# Changing a minibinder against an ATP cone protein

The target is an ATP cone domain-containing protein from Bradyrhizobium liaoningense.

Target sequence: MRLPRPCPNPYGMPMSGLGQSNSLQAALPRSIVKRDGGTVVFDAGKIRSAIARAGRATGEFDDEAAGRLAGETIKVIAHRFAGATPQIEEVQDIVEQVLIAADYFATARAYIVYREKRGQARRDHK

Starting binder: MKKKLSKKKLKKIKEAKILLKRYYKRHVKSKKEYAKSAGLSSDFVKNFKKKFKKFMKKFLEWVVKQ

Computed backbone of the complex, before any changes:
Amino acid sequence: MRLPRPCPNPYGMPMSGLGQSNSLQAALPRSIVKRDGGTVVFDAGKIRSAIARAGRATGEFDDEAAGRLAGETIKVIAHRFAGATPQIEEVQDIVEQVLIAADYFATARAYIVYREKRGQARRDHK
Amino acid sequence: MKKKLSKKKLKKIKEAKILLKRYYKRHVKSKKEYAKSAGLSSDFVKNFKKKFKKFMKKFLEWVVKQ
């Protein structure tokens, strides 16, 4: 003796009928895998902060543009990692790709060089 | 007045070319394959190969001028 509950659909249509939109929603990561194998919560604010810092260092764009670039980065992450958990290096790769696509070449260069230096320092530290 | 390239500068140019070639092979080709499988049609994805070629040219020009 159990009554069926009505389940109203607040969106008005089934998600499975949206095609590419279903892929985007399913692909949004909840976490990122760090280099040490641990996980952290996916945080768009950290992505925005990293882009803003790089843009300020080169002078190519301000914090408002950094917000838009972070939005593009999140969209690419959703498409590339549909249903998966990206690693931190993969997120950073996408940041650089977004910067290159937007013609912020000095900032993309600075980002790539910074990562290469950090990679060398990690190898030397261990 | 035009400065002659030092051995140190030539080494930096060679290292930059290696870095950029590795980056292109790893990420531009991989991105094309991902875009194909995911059905992406954004301007970012479709035009990235051309943008990256322009970026590589500007990167190397910057190295030479430093």

All structures and effects described here are computed predictions, and none has been measured in an experiment.

## Step 1: K54N, K58H and F59L

Under K54N, K58H and F59L, the binder's predicted affinity moves downward. All lie in its second helix. N54 and H58 still touch target F105, and H58 adds a hydrogen bond to target R109. However, L59 reaches only R109, where phenylalanine also covered target V113. The binder shifts, and its F52 leaves target I100. Lost hydrophobic contact may outweigh the new bond. The starting design remains the template, the best design so far, on which the next changes are made.

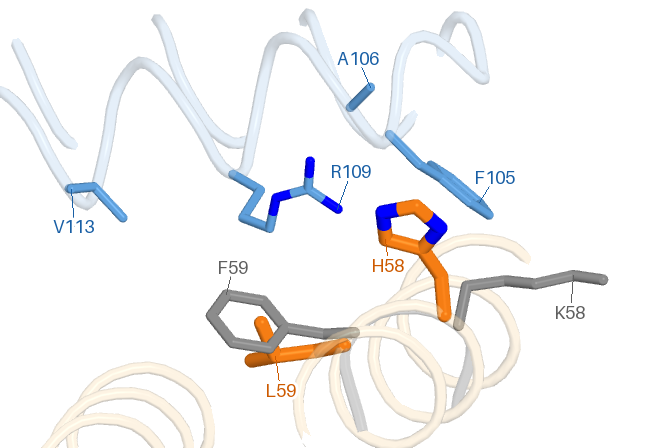
K58H and F59L near target F105, R109 and V113, with old side chains in gray, new ones in orange and target residues in blue. Here and below, any dashes link polar atoms that lie close in one sampled model; a bond that most other predictions lack is treated as absent in the text.

## Step 2: N47R and K58E

The predicted effect of N47R and K58E on binding is favorable. In the second helix, N47 had no stable partner, whereas the longer arginine reaches target A101. E58 rests against target F105 as lysine did, and binder K51 now joins it there. Removing a positive charge near target R109 may also help, though neither change is tested alone. Both enter the template.

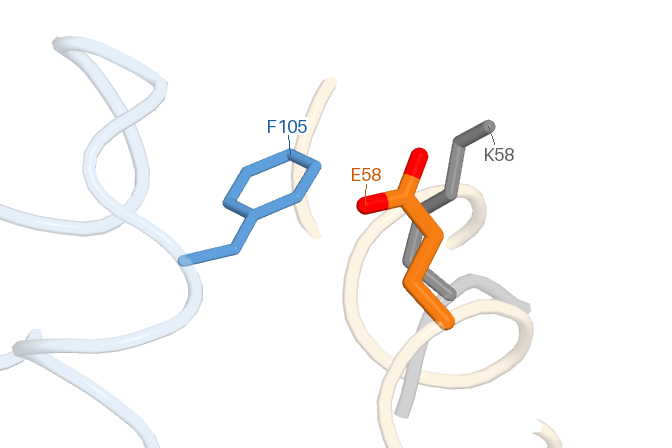
K58E beside target F105.

## Step 3: A38G and F48S

From what the model says, A38G with F48S likely diminishes binding. A38, in the first helix, only grazed target H79, but F48, in the second, lay against target Q97 and I100. Neither smaller replacement holds a contact. The binder moves, losing contacts with target H79, R80 and D93. Removing the large ring is a plausible cause, although glycine can also destabilize a helix. The template stays.

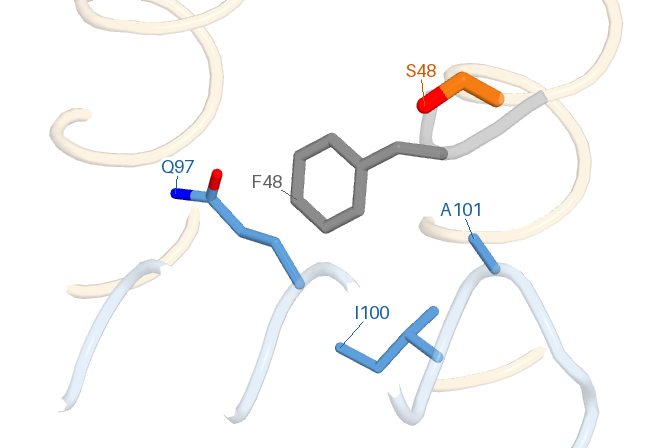
F48S with target Q97, I100 and A101.

## Step 4: F52R and K54H

Carrying F52R and K54H, the binder is predicted to hold the target more weakly than the template does. H54 keeps the contact with target F105, but R52 hardly reaches target I100, whose nonpolar side chain is a more natural partner for phenylalanine. Elsewhere, binder Y23 loses its hydrogen bond to target E96, while binder E33 gains a salt bridge to target R80. The pair is dropped.

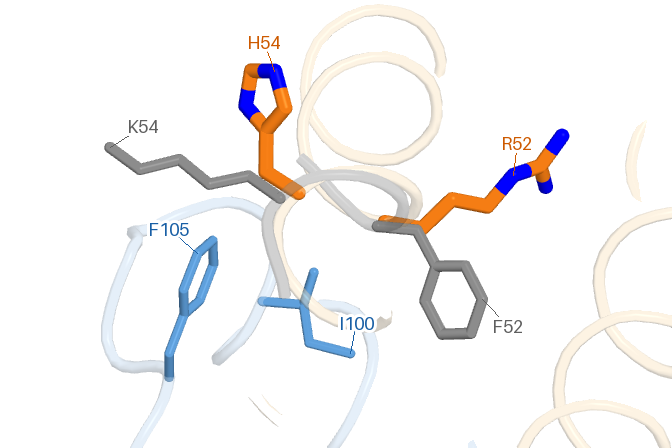
K54H and F52R with target I100 and F105.

## Step 5: L40F, F55L and E58Y

L40F, F55L and E58Y are flagged for a predicted loss of affinity. Binder F55 spanned target I100, F105, A108, R109 and I112; leucine retains only I100 and F105. Y58 extends to target A106 and R109, and F40, in the loop between the binder's helices, trades target H79 for R80. The added rings apparently cannot make up for the smaller residue at 55 and the contacts that binder F44 also loses. None of the changes is kept.

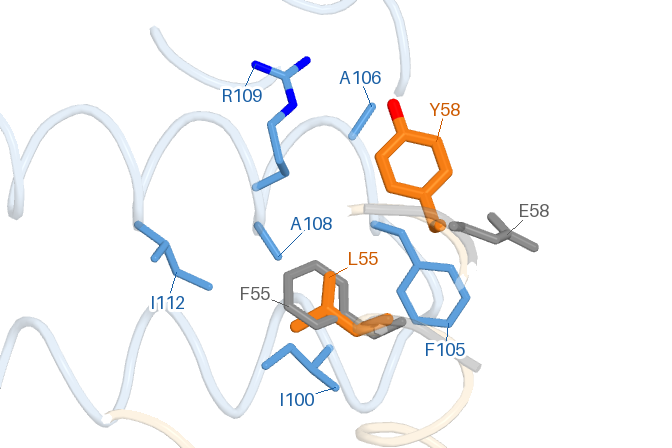
F55L and E58Y with target I100, F105, A108, R109 and I112.

## Step 6: L19R and F44M

With L19R and F44M, predicted affinity falls sharply. In the first helix, L19 touched target I112 and E116; arginine keeps only E116, with no salt bridge despite the opposite charges. In the second, F44 lay against target V76, Q97, V98 and A101, and methionine keeps only V98. Both give up nonpolar contact, so either could be responsible. The template is unchanged.

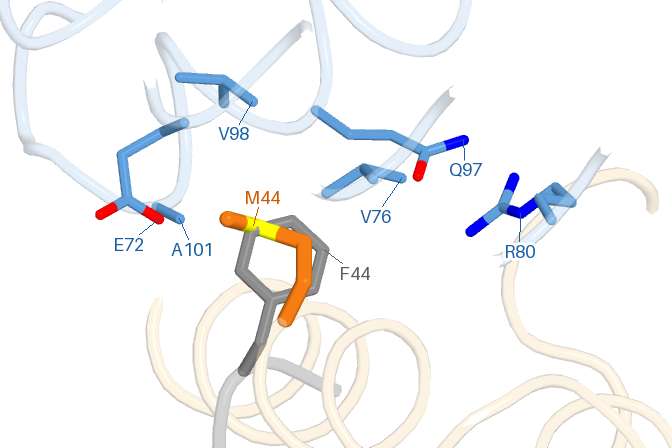
F44M with target V76, Q97, V98 and A101.

## Step 7: K14R, S30D and E58I

Together, K14R, S30D and E58I have a favorable predicted effect on binding. Positions 14 and 30, in the first helix, make no lasting target contact before or after. I58 stays against target F105, and its hydrocarbon side chain should suit that ring better than glutamate does. Binder Y23 also moves its hydrogen bond from target E96 to E116, and binder R26 meets target D93. The credit cannot be divided, and all these changes are carried forward.

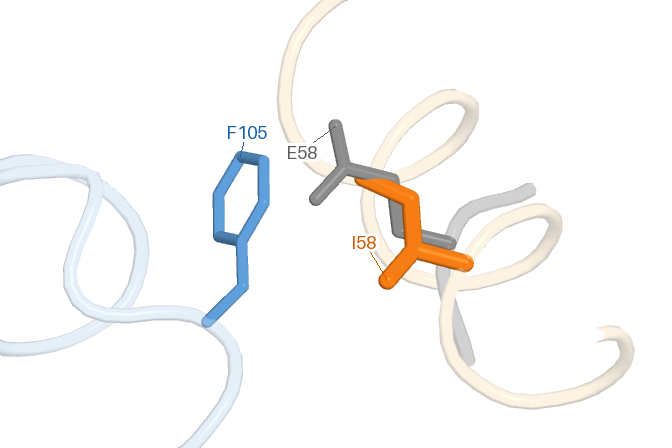
E58I beside target F105.

## Step 8: H27N and F48T

The model suggests that H27N with F48T weakens binding. H27, in the first helix, lay against target D93 and Q97 and hydrogen bonded to E96 and Q97. Asparagine bonds to D93 and Q97 instead. T48 keeps target Q97 but loses I100 and A101, and the binder shifts. As with serine, a small polar residue at 48 seems to leave hydrophobic surface uncovered. The template stays.

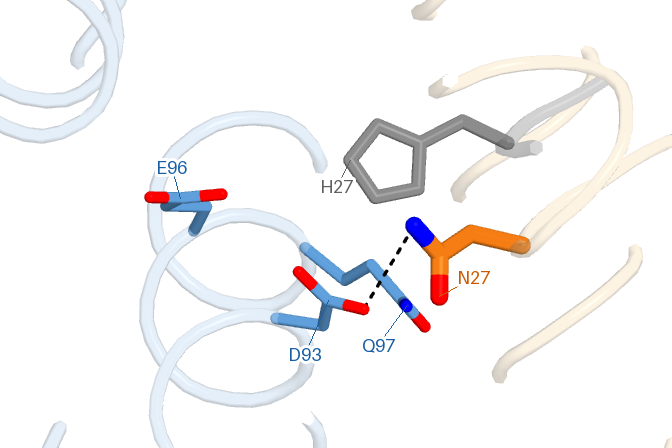
H27N with target D93, E96 and Q97.

## Step 9: Y34F

Carrying Y34F, the binder forms a weaker predicted interaction than the template. This change removes only a hydroxyl from the first helix. Tyrosine lay against target R80 and Q97 and hydrogen bonded to Q97, while phenylalanine keeps no stable contact. Binder L19 and Y23 also leave target E116. The hydroxyl probably helps seat the ring on this polar surface, and tyrosine is retained.

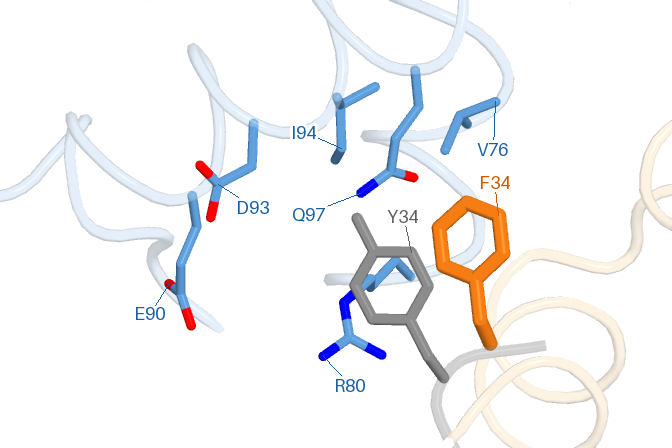
Y34F with nearby target residues including R80 and Q97.

## Step 10: F44L and F48M

F44L with F48M is flagged as making little difference to predicted affinity. Binder F44 has no regular contact in the current template, and leucine reaches target V76, Q97 and V98. M48 keeps target Q97 and I100 but loses A101. Binder R47 gains a salt bridge to target E72, while binder Y23 leaves target E116. Gains and losses may cancel, and a sizable nonpolar substitute seems tolerable at 48. The template is not replaced.

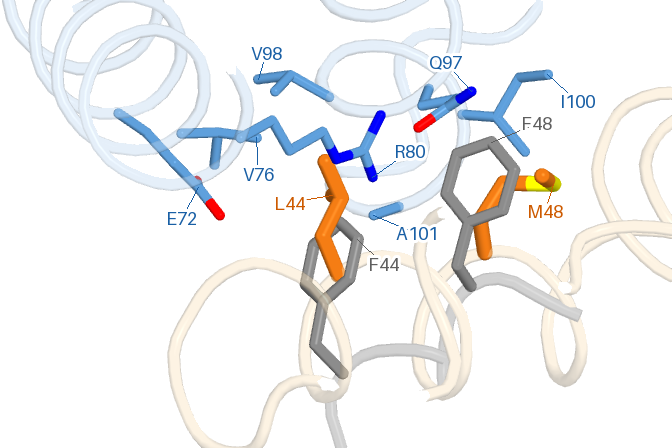
F44L and F48M with target V76, Q97, V98, I100 and A101, with the old binder laid onto the new pose.

## Step 11: F59K

Under F59K, predicted affinity drops steeply. Binder F59 rested against target R109, but with lysine the model finds no reliable placement for the binder, so new contacts cannot be read. A likely explanation is that a ring suited to lying along arginine has been replaced by a repelling positive charge. F59 stays.

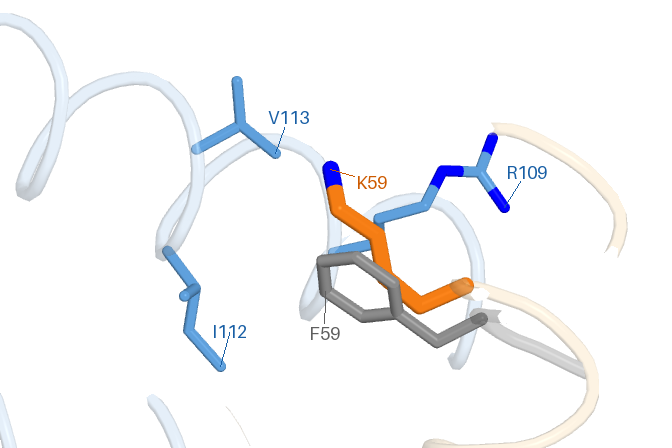
F59K near target R109, I112 and V113, with the variant laid onto the earlier design's pose.

## Step 12: H27D

The predicted effect of H27D is strongly unfavorable. Aspartate keeps none of histidine's contacts with target D93, E96 and Q97, and binder Y23 loses target I112 and E116. Because D93 and E96 are acidic, another negative charge here is probably repelled. Histidine is retained.

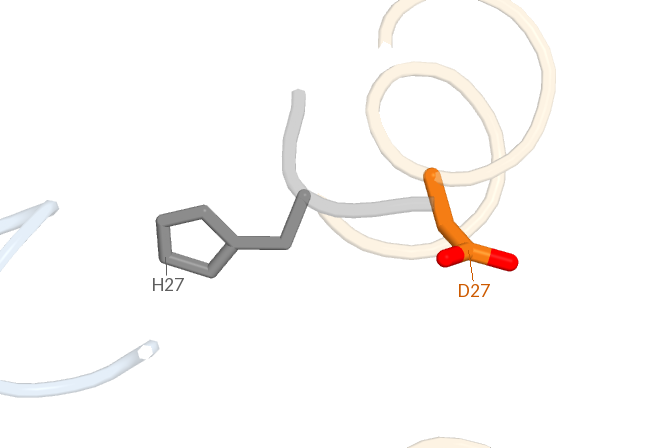
H27D, with the old binder laid onto the new pose and no target residue near enough to draw.

## Step 13: S37N and A38Y

According to the model, S37N with A38Y likely reduces binding. Near the end of the first helix, N37 touches target R80 as serine did, and Y38 reaches target I94 where alanine brushed H79. Binder L40 and F44 pick up target Y11 and P10, respectively, while binder Y23 loses some contact with target E116. These contacts do not clearly explain the decline. Neither change is kept.

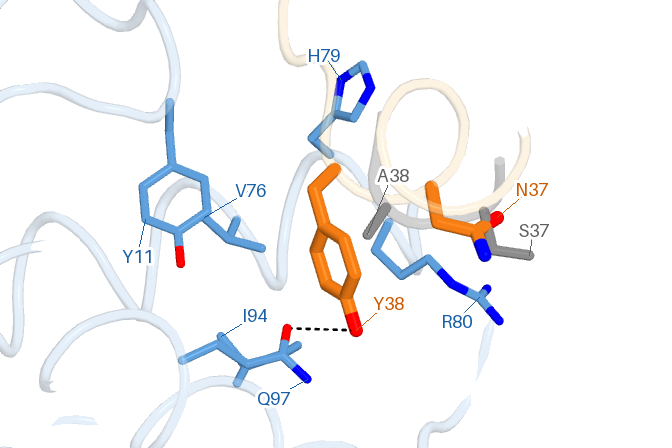
A38Y and S37N with target H79, R80 and I94.

## Step 14: L19Y

With L19Y, the modelled interaction is weaker than the template's. Tyrosine keeps leucine's contact with target I112 but loses E116. The binder shifts, its R22 loses a salt bridge to E116, and its Y23 leaves I112. Like arginine earlier, tyrosine may be too large to fit as leucine does. L19 stays.

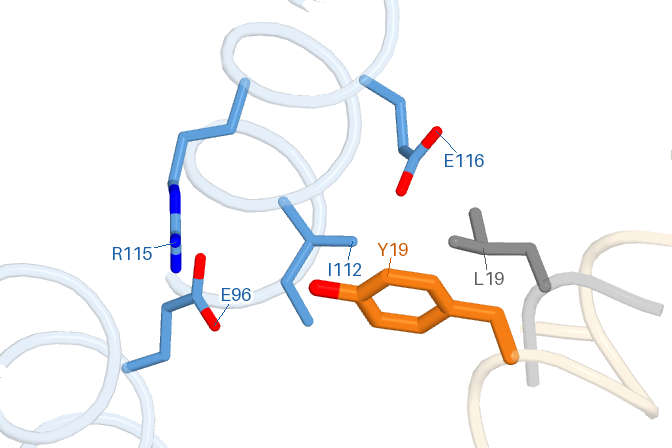
L19Y with target E96, I112, R115 and E116.

## Step 15: R26K, K54P and F55M

R26K, K54P and F55M are flagged for lower predicted affinity. K26 preserves the salt bridge to target D93, and P54 still touches target F105. M55, like leucine before it, keeps target I100 and F105 but loses A108, R109 and I112, and the binder moves. This again suggests a need for the ring at 55, though proline could also distort the second helix. The template is unchanged.

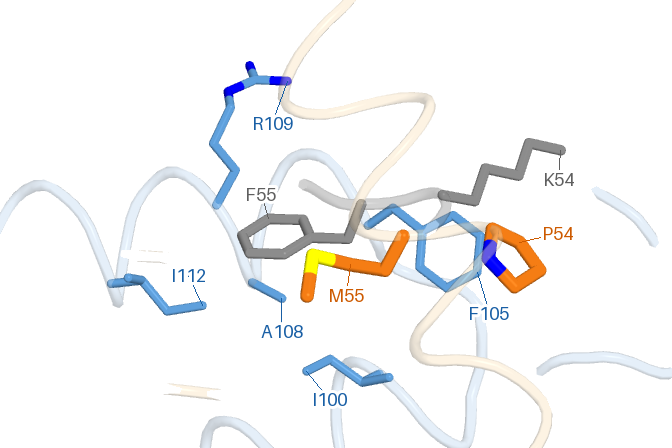
F55M and K54P with target I100, F105, A108, R109 and I112.

## Step 16: H27N and F59D

Under H27N and F59D, predicted affinity moves far downward. N27 keeps only a hydrogen bond to target Q97. D59 scarcely meets target R109, despite its complementary charge, and the binder shifts, with its L19 leaving target I112. Since lysine also fared badly at 59, the missing ring may matter more than the sign of the charge, although H27N could contribute. Both are discarded.

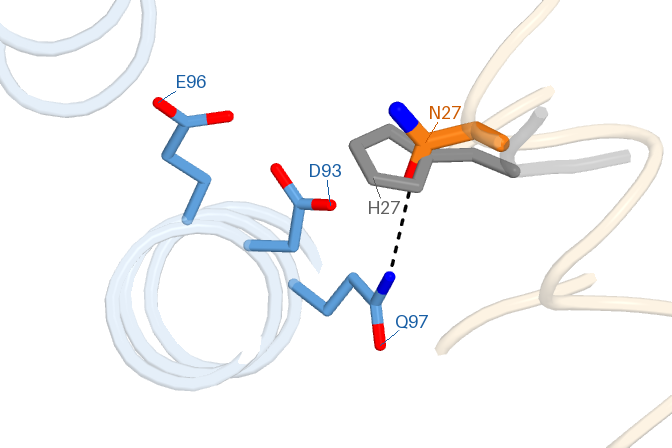
H27N with target D93, E96 and Q97.

## Step 17: Y23K

The predicted effect of Y23K on binding is favorable. This first-helix tyrosine touched target I112 and hydrogen bonded to target E116. Lysine keeps I112 and forms a salt bridge with target E96. Its hydrocarbon stem and charged tip suit this mixed surface, apparently enough to offset the nearby positive charge of target R115. Binder D30 now also gains a salt bridge to target R80 and a hydrogen bond to Q97, though it sits near the like-charged D93. Y23K joins the template.

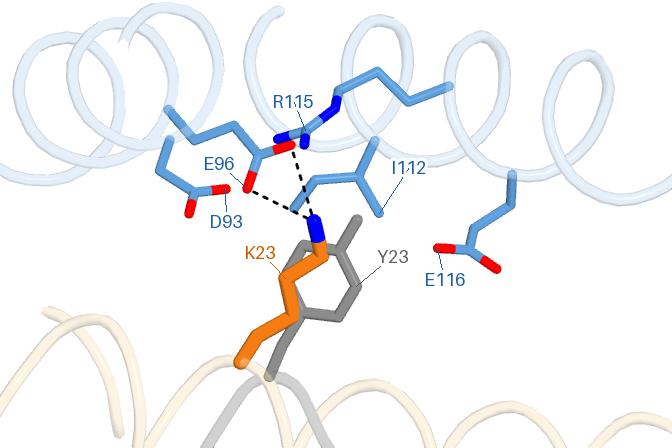
Y23K with target E96, I112, R115 and E116.

## Step 18: K23R, A38L and K51R

From what the model says, K23R, A38L and K51R together likely weaken binding. R23 reproduces lysine's contacts, and L38 settles against target H79. R51, in the second helix, preserves the salt bridge to D103 in a target loop and the hydrogen bond to the backbone of target A101. With contacts maintained or added, the reason for the decline is unclear. The template stays.

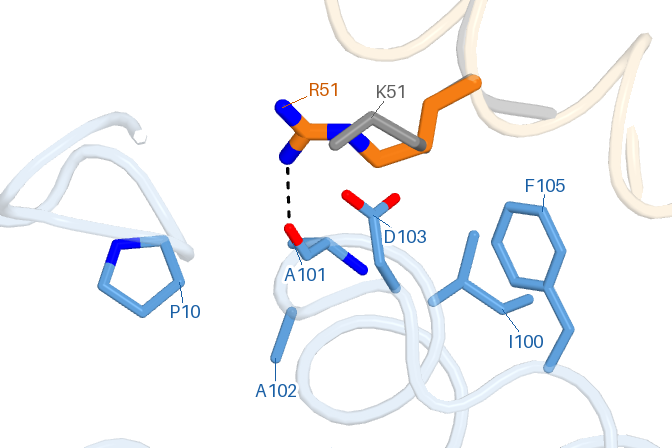
K51R with target I100, A101, D103 and F105, with the old binder laid onto the new pose.

## Step 19: F48Y, K51F and F59Y

Carrying F48Y, K51F and F59Y, the binder is predicted to roughly match the template. Y48 keeps target Q97 and I100 and adds A101, while Y59 stays against target R109. F51 touches only A101, giving up lysine's salt bridge and hydrogen bond. Tyrosine thus seems acceptable at 48 and 59, although gains there could mask a cost at 51. The changes are not adopted.

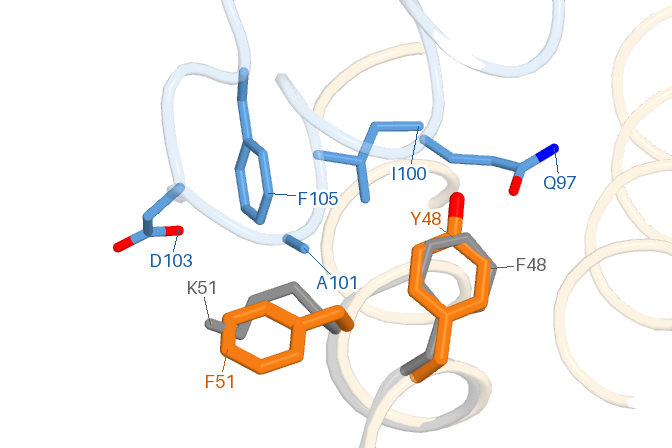
K51F and F48Y with target Q97, I100, A101, D103 and F105.

## The resulting design

The best design is the template from step 17, which differs from the start by K14R, Y23K, S30D, N47R and K58I. It is predicted to bind far better than the starting design, and its interface is modelled with confidence.

Final binder: MKKKLSKKKLKKIREAKILLKRKYKRHVKDKKEYAKSAGLSSDFVKRFKKKFKKFMKIFLEWVVKQ

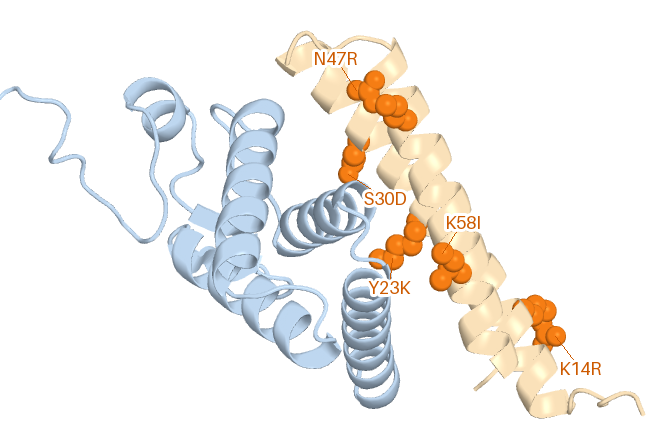
The final complex, with the target in pale blue, the binder in pale orange and side chains that differ from the start as orange spheres.

## What this target wants

The predictions favor a largely hydrophobic second helix over target I100, F105, R109 and I112. Phenylalanine at binder position 55 covers this patch most broadly, supported by F52, a large nonpolar or aromatic residue at 48 and an aromatic ring at 59. Isoleucine at 58 appears to suit target F105. Binder K51 pairs with target D103, though it may be replaceable.

On the first helix, the predictions favor matched charges and hydrogen bonds. Binder R22, K23 and R26 pair with target E116, E96 and D93, respectively, while binder D30 and E33 pair with target R80. Single changes support leucine at 19, lysine at 23, histidine at 27 and tyrosine at 34.

The clearest things to avoid are an acid at 27, a positive charge at 59, a bulky ring at 19 and removal of the hydroxyl at 34. Less certainly, because they come with other changes, small polar residues at 48, arginine at 52, nonaromatic residues at 55 and aspartate at 59 are also disfavored.